# A minibinder against an ArsR family regulator

An arginine projects from a loop on the target, next to a leucine and a lysine, with a positive charge at its tip and a long stem that other side chains can lean against. The protein is an ArsR family transcriptional regulator from Bacteroidota, possibly just one domain of it, and the binder is a helical miniprotein of 87 residues. All structures and binding effects described here come from computation, and none has been measured in a laboratory.

Target sequence: MSNKLIFRKAKEMHFKIGGKQPQVQVGEIQTELSLSPEEMKYYLDSLKKLRLIKFDVDQPETIEITKVGLNTVI

Starting binder: SLEKKIKFVKKLSDKQYDKLADVFEFLVDNIGSGISAKAVEKELKKILGDNYKVFEKFLKEAPAGSKIDAYKTVLLRLFNARASQMN

Modelled complex:
């Protein structure tokens, strides 16, 4: 499992949801990719540090893809 | 080259990187608003300090229709370089 796979899944969900500010469900990512809570936290924190996603609470239920993230190809 | 951009981004603190991302988001959010290239240059010099000279070399490598487009292009290339180094 890698940051690239998590981010690509999140972007897939972003475009599937559509609209102005898609709210990507963390639980769906965690379930589909069989991630432990610790793995999920690690990847969310890593992607946020890279400015690819954003969230404003410690254990978010939803995340948004940032404008940096929408323009980044990884 | 990508190697030079990786070397450059490794010199940046997390705070400097966050400020560069803020500049990129500002440029994207304000497309068509008559953004001052001089104001952006001043902000980038403040963020990067002595490292702005290297950033300026990357600007010369970016084919762009305007200076604002060049800033967006180089910033995005730096974000991609940093992301390529994730564990």

That arginine is the target's R51, faced by Y17, D18, A21, D22 and E25 on binder helix 2. The same helix reaches target K49 with D14, target K67 with V28 and D29, and target V68 and N71 with F24. Binder helix 5 and the tail after it run past target N71, V68, T72, L50 and N3.

Each round mutates the working design, the best binder so far, and is judged against it. A rejected mutation is dropped before the next round.

## Helix 2 at the arginine loop

Q: In round 1, what happens when Y17H/D22Y changes two binder residues facing target R51?

A: The result is a poorer predicted binder. Y17 lay against target L50 and R51, and D22 formed a salt bridge with R51, but neither replacement keeps a lasting contact. Binder E25 also loses its salt bridge to R51, and D18 its backbone hydrogen bond. A smaller ring and a lost negative charge could both contribute.

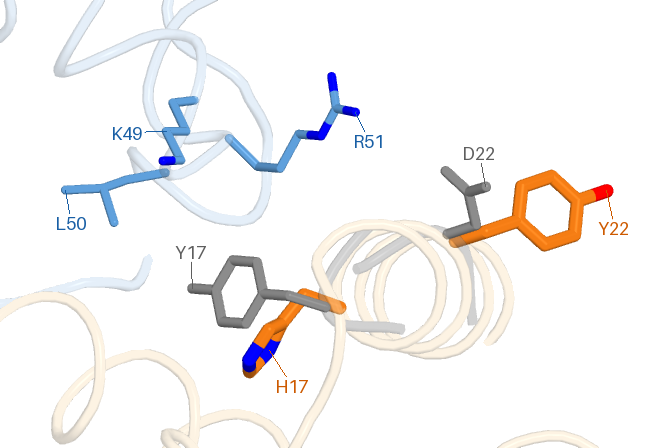
Y17H/D22Y near target K49, L50 and R51, with old side chains in gray, new ones in orange and target residues in blue. Each close-up shows one of several predicted models, with close polar atoms joined by dashes; a bond that most other predictions lack is treated as absent in the text.

Q: Round 2 tries D18E alone. Does one extra carbon in an acid matter?

A: The mutation is expected to reduce affinity. D18 makes both a backbone hydrogen bond and a salt bridge with target R51, whereas E18 keeps only the hydrogen bond. The charge is unchanged, so the longer side chain probably places it less well.

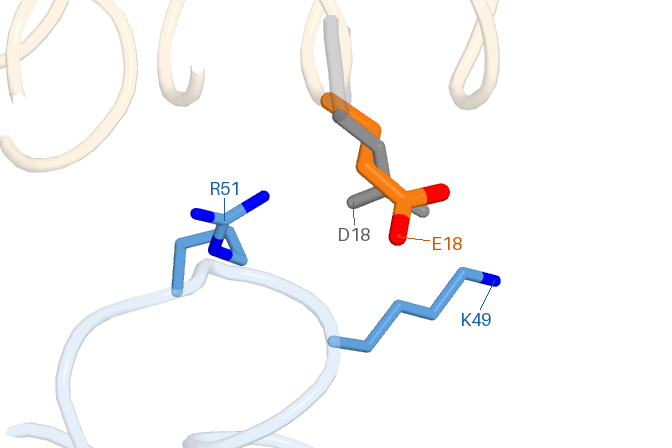
D18E beside target K49 and R51.

## Helix 5 and the tail

Q: How does R82E/M86S, at the binder's far end, fare in round 3?

A: It is predicted to be damaging. E82 rests on target L50 as R82 did, while S86 trades methionine's contacts with target N3 and L50 for hydrogen bonds to N3. On helix 2, the salt bridges from D14 to target K49 and from D22 to target R51 disappear. Those distant losses may outweigh the new bonds, though neither mutation can be singled out.

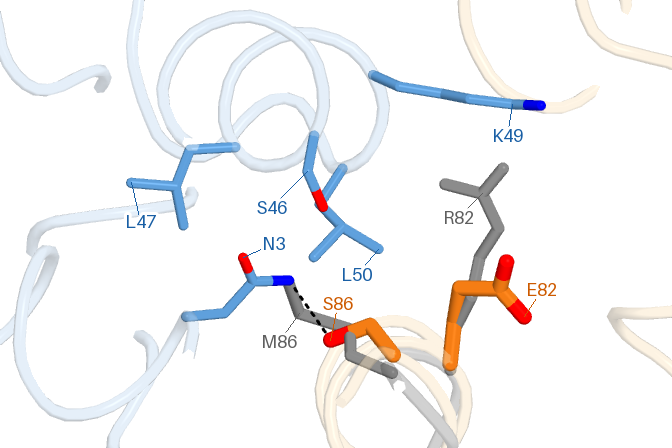
R82E/M86S with target N3, K49 and L50 among the residues drawn.

Q: What does round 4 do by moving a side-chain branch on helix 5, with L76I?

A: It gives a better predicted binder, and I76 joins the working design. Both residues sit against target N71, so the contacts do not explain the gain. Isoleucine branches closer to the backbone and may simply fit this spot more snugly.

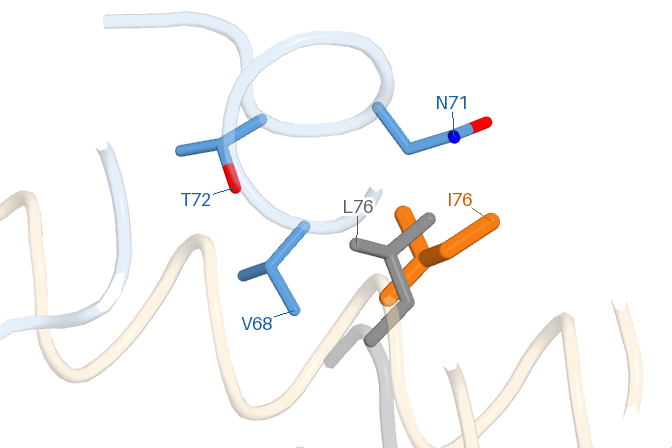
L76I near target V68, N71 and T72.

Q: Round 5 pairs a mutation on helix 2 with one on helix 5, D14M/F79Y. What follows?

A: Affinity is expected to fall. M14 still touches target K49 but cannot form the salt bridge that D14 made. Y79 stays on target V68, bringing a polar hydroxyl to a nonpolar neighbor, and binder M86 loses touch with target L47. Either substitution could be costly.

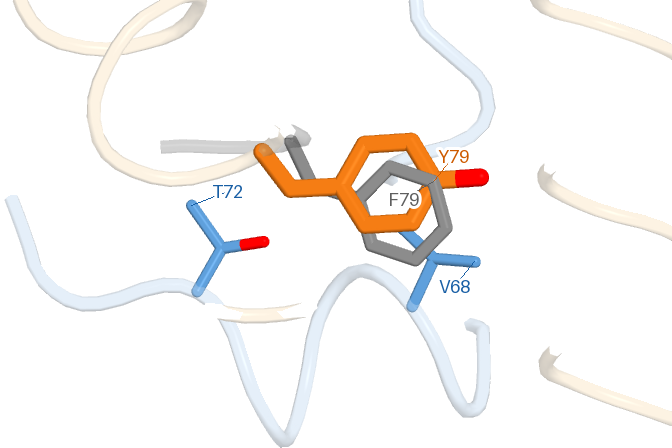
F79Y beside target V68 and T72.

Q: What about the adjacent helix 5 pair F79L/N80Q, in round 6?

A: This pair is predicted to be advantageous, and both mutations are carried forward. L79 retains the contact with target V68, which binder I76 now reaches too. Q80 keeps the hydrogen bond that N80 made to the backbone of target V73, and also lies along T72 and V73. Some contacts from binder R82, M86 and N87 are lost, but a smaller residue at 79 and a longer amide at 80 may together seat the helix better.

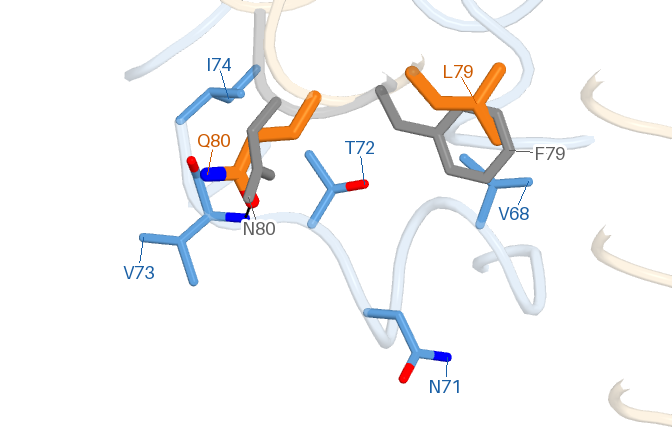
F79L/N80Q facing target V68, N71, T72, V73 and I74.

## The arginine loop and outlying positions

Q: In round 7, how does helix 2 respond to D14E/A21P?

A: The design becomes a much poorer predicted binder. E14 only grazes target K49, where D14 made a salt bridge. P21 still meets target R51 as alanine did, but binder Y17 comes away from L50 and R51. Proline lacks the backbone NH that a helix needs, so distortion is a plausible cause alongside the lost charge pair.

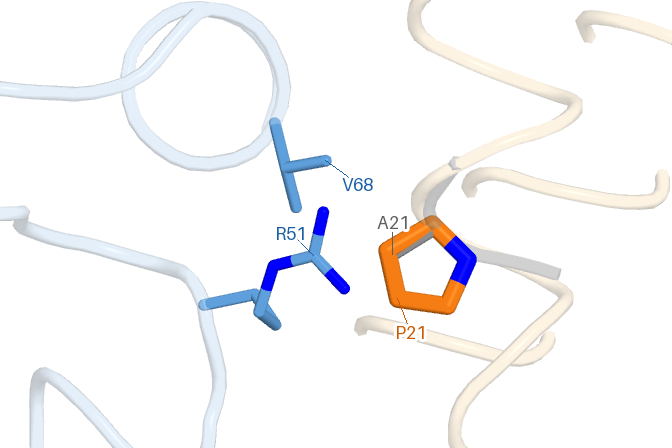
A21P near target R51 and V68.

Q: Round 8 makes S33K/L75I, in a binder loop and in helix 5. What is the effect?

A: The pair is expected to enhance affinity, and both mutations enter the working design. Neither position holds a contact with the target before or after, so the effect is presumably indirect. Binder R82 gains a hydrogen bond to the backbone of target K49 and a contact with L50, and binder A83 reaches target I74, while Y17 lets go of L50 and R51. Which mutation is responsible remains unknown.

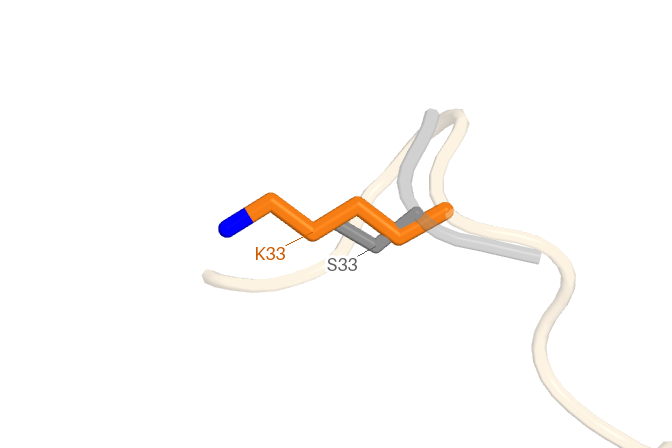
S33K, with no target residue near enough to draw.

Q: What comes of D18E/Q80K in round 9?

A: It is predicted to be severely damaging. E18 again lacks the salt bridge to target R51. K80 still touches target T72 but loses glutamine's hold on V73, including the hydrogen bond, and binder R82 and A83 give up their recent gains. D18E alone cost less, in an earlier design, which suggests that lysine adds to the harm.

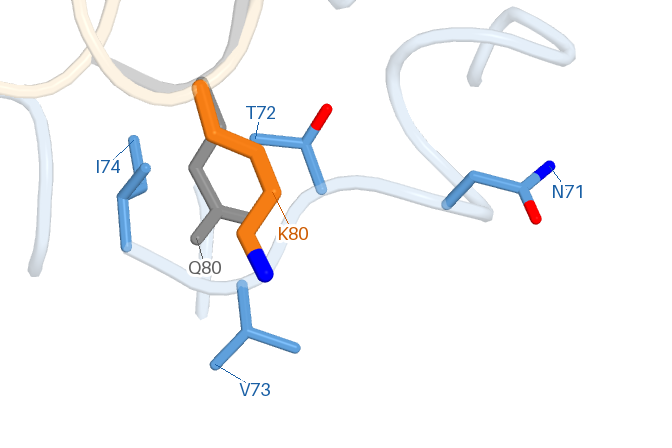
Q80K beside target N71, T72, V73 and I74.

## Nonpolar contacts around V68 and L50

Q: Round 10 shrinks one binder side chain and enlarges another, with F24I/A83L. How does it fare?

A: Affinity is expected to drop sharply. F24 spans target V68 and N71, but I24 reaches only V68, and binder I76 and L79 both lose V68. L83 contacts target N3 and L52 in place of alanine's L50 and I74. The ring may help organize the cluster around V68, and leucine may be too bulky at 83.

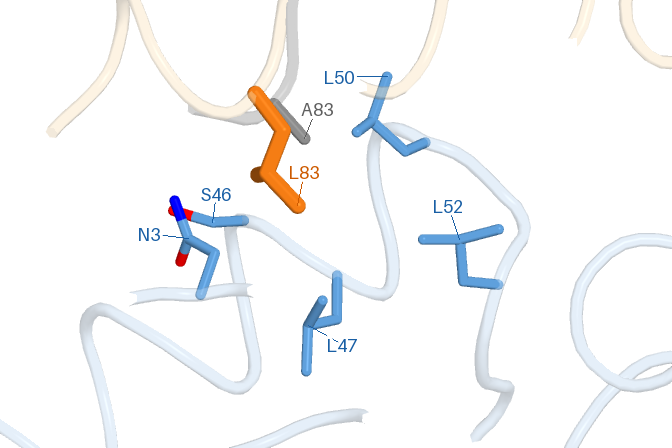
A83L near target N3, L50 and L52, with the old binder overlaid on the new pose.

Q: What happens with the polar pair F24T/M86Q in round 11?

A: A far poorer predicted binder results. T24 touches target V68 but not N71, and binder I76 again leaves V68. Q86 stays against target L50 as methionine did, although binder R82 loses K49 and L50. The echo of round 10 casts suspicion on the missing ring, without isolating it.

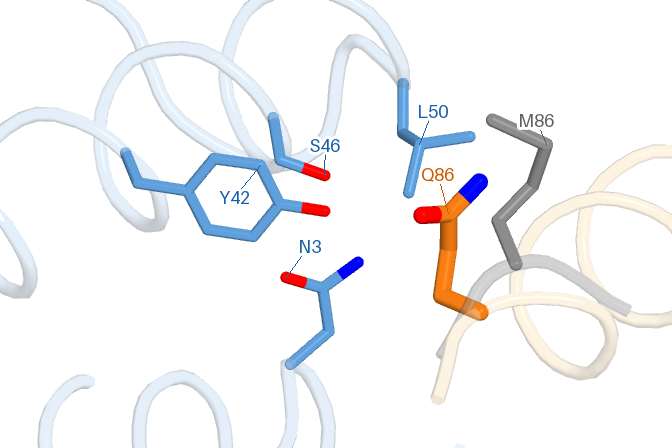
M86Q with target N3, Y42, S46 and L50.

Q: Round 12 changes only the tail, with M86N. What does that do?

A: It is predicted to be tolerated, with essentially no change, and the working design keeps M86. Asparagine exchanges the contact with target L50 for a backbone hydrogen bond to target N3. Methionine thus seems dispensable, which hints that the partner mutations mattered more in rounds 3 and 11.

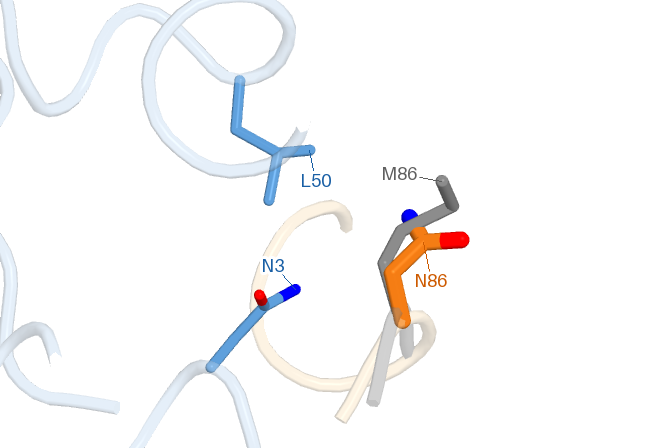
M86N between target N3 and L50.

## Helix 2 acids and the ends of the binder

Q: In round 13, what is the outcome of D14M/E25Q, which neutralizes two acids?

A: The pair is predicted to be highly damaging. D14 loses its salt bridge to target K49, and methionine finds no stable partner. Q25 lies against target K67 instead of pairing with R51 as E25 did, and binder R82 and A83 lose K49 and I74. Removing negative charge opposite such a basic surface is the likely cost.

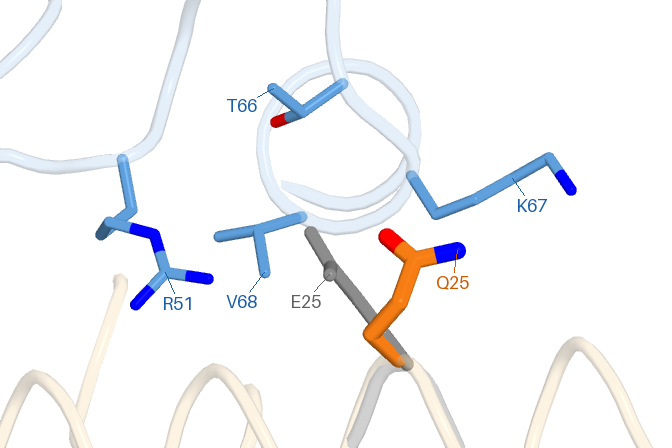
E25Q near target R51, T66, K67 and V68.

Q: How does A83V/S84A, late in helix 5, turn out in round 14?

A: It is expected to reduce affinity. V83 keeps alanine's contacts with target L50 and I74 and adds L52, while A84 loses serine's faint brush with target K4, V73 and I74. The contacts offer no clear explanation. Valine may crowd the site or suit the helix less well, or the serine may have been useful.

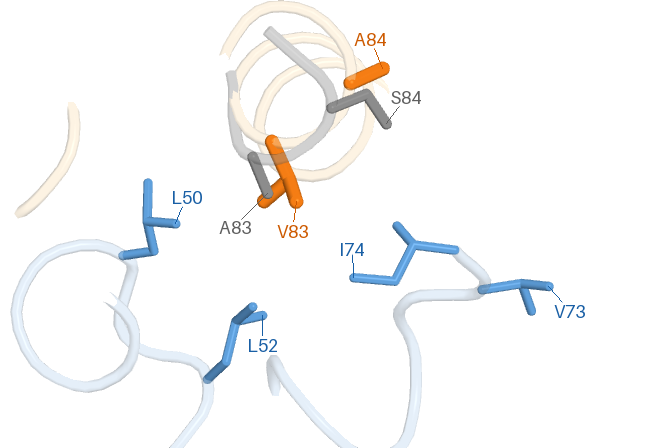
A83V/S84A beside target L50, L52, V73 and I74.

Q: Round 15 moves to binder helix 1 with L2F/E3L. What is the result?

A: Predicted binding stays about the same, and the mutations are not kept. Neither position engages the target in either form, so the added nonpolar surface apparently has nothing to meet.

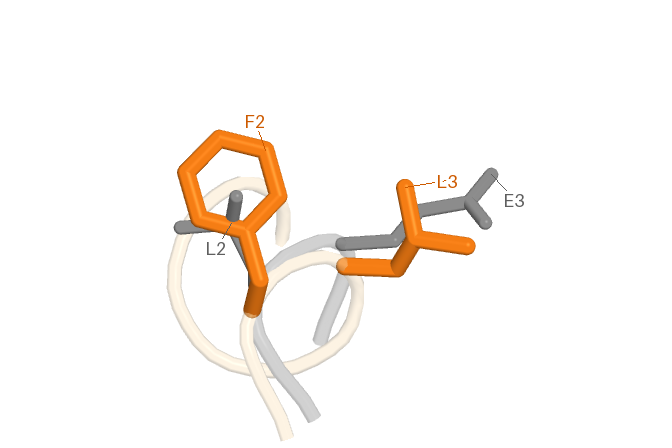
L2F/E3L, with no target residue within drawing range.

Q: What does D18I/N87S do in round 16?

A: It makes a poorer predicted binder. I18 leans on target R51 but makes neither the salt bridge nor the backbone hydrogen bond of D18. The last binder residue only skims the target near N3, whether asparagine or serine, while binder R82 and A83 lose contacts. Together with round 2, this points to the aspartate as the likelier loss.

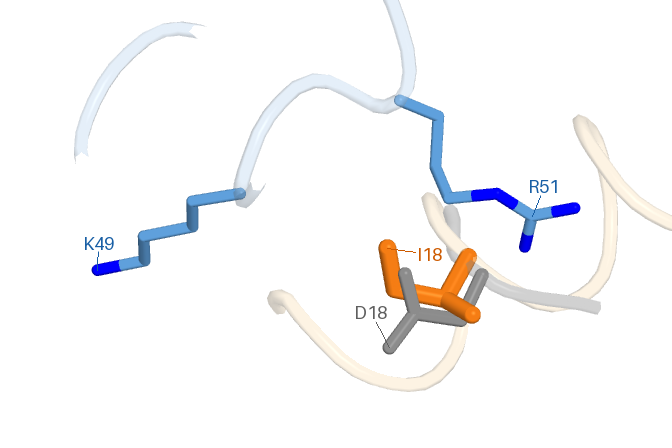
D18I next to target K49 and R51.

## The V68 and N71 patch

Q: Round 17 puts amides on helices 2 and 5, with F24Q/I76N. What happens?

A: The pair is expected to reduce affinity greatly, and the binder can no longer be placed reliably on the target. F24 and I76 both covered target V68 and N71. No new contacts can be trusted, but polar groups plausibly fail to replace that nonpolar cover.

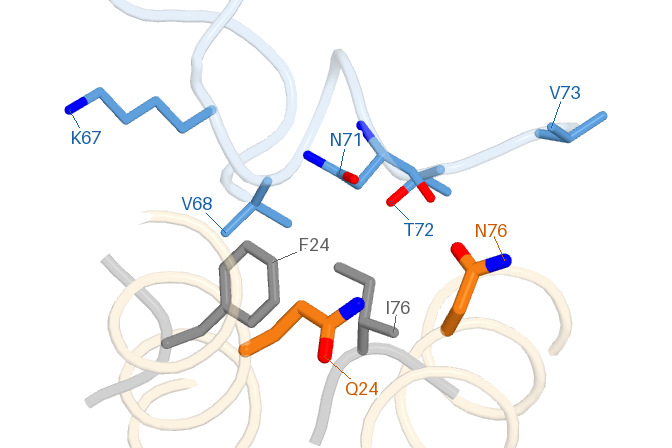
F24Q/I76N near target K67, V68, N71, T72 and V73.

Q: How does F24L/A83E fare in round 18?

A: It is predicted to be very damaging, and the binder settles in a different position. L24 contacts target V68 and T72 rather than V68 and N71, and E83 meets target K49 and L50 rather than L50 and I74. The salt bridges from binder D14 to K49 and D18 to R51 are lost. A smaller residue at 24 and a bulkier, charged one at 83 could each upset the fit.

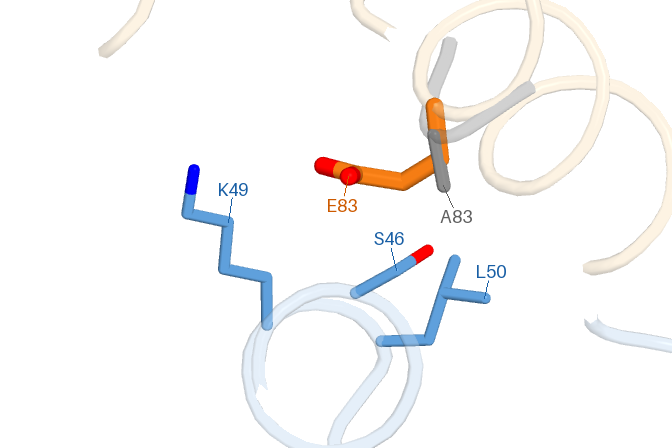
A83E near target S46, K49 and L50, with the old binder superimposed on the new pose.

## The whole interface

The best design is the one from round 8, carrying S33K/L75I/L76I/F79L/N80Q. It is a far better predicted binder than the starting design, and its interface is modelled with confidence.

Final binder: SLEKKIKFVKKLSDKQYDKLADVFEFLVDNIGKGISAKAVEKELKKILGDNYKVFEKFLKEAPAGSKIDAYKTVIIRLLQARASQMN

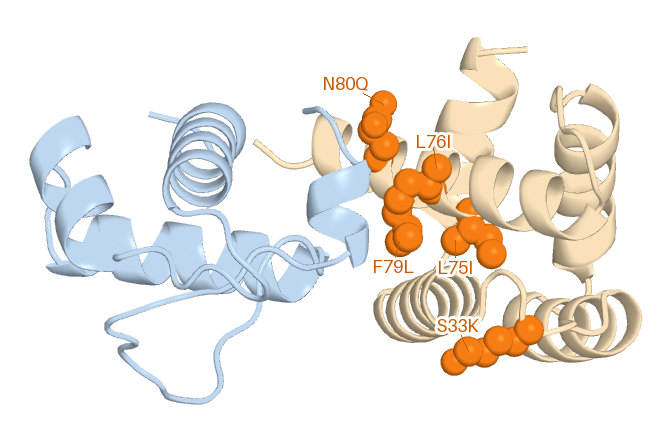
The final complex, with the target in pale blue, the binder in pale orange and side chains that differ from the start as orange spheres.

The predictions favor an acidic helix 2 opposite the target's basic residues: D14 for K49, D29 for K67, and D18, D22 and E25 around R51, with A21 tucked against the arginine. Length appears to matter as well as charge, most clearly at binder position 18, where aspartate is preferred to glutamate.

Over target V68 and N71, they favor a nonpolar cluster of F24, I76 and L79. Further along helix 5, the favored design uses Q80 to hydrogen bond with the backbone of target V73, R82 to do the same with K49, and a small A83 against L50 and I74. K33 and I75 seem to help indirectly as a pair, while binder positions 2, 3 and 86 allow some variation.

The predictions disfavor removing the helix 2 acids, placing proline at 21, replacing the ring at 24, enlarging 83, and using asparagine at 76 or lysine at 80. Most of these warnings come from paired mutations, so the share owed to each position remains an inference.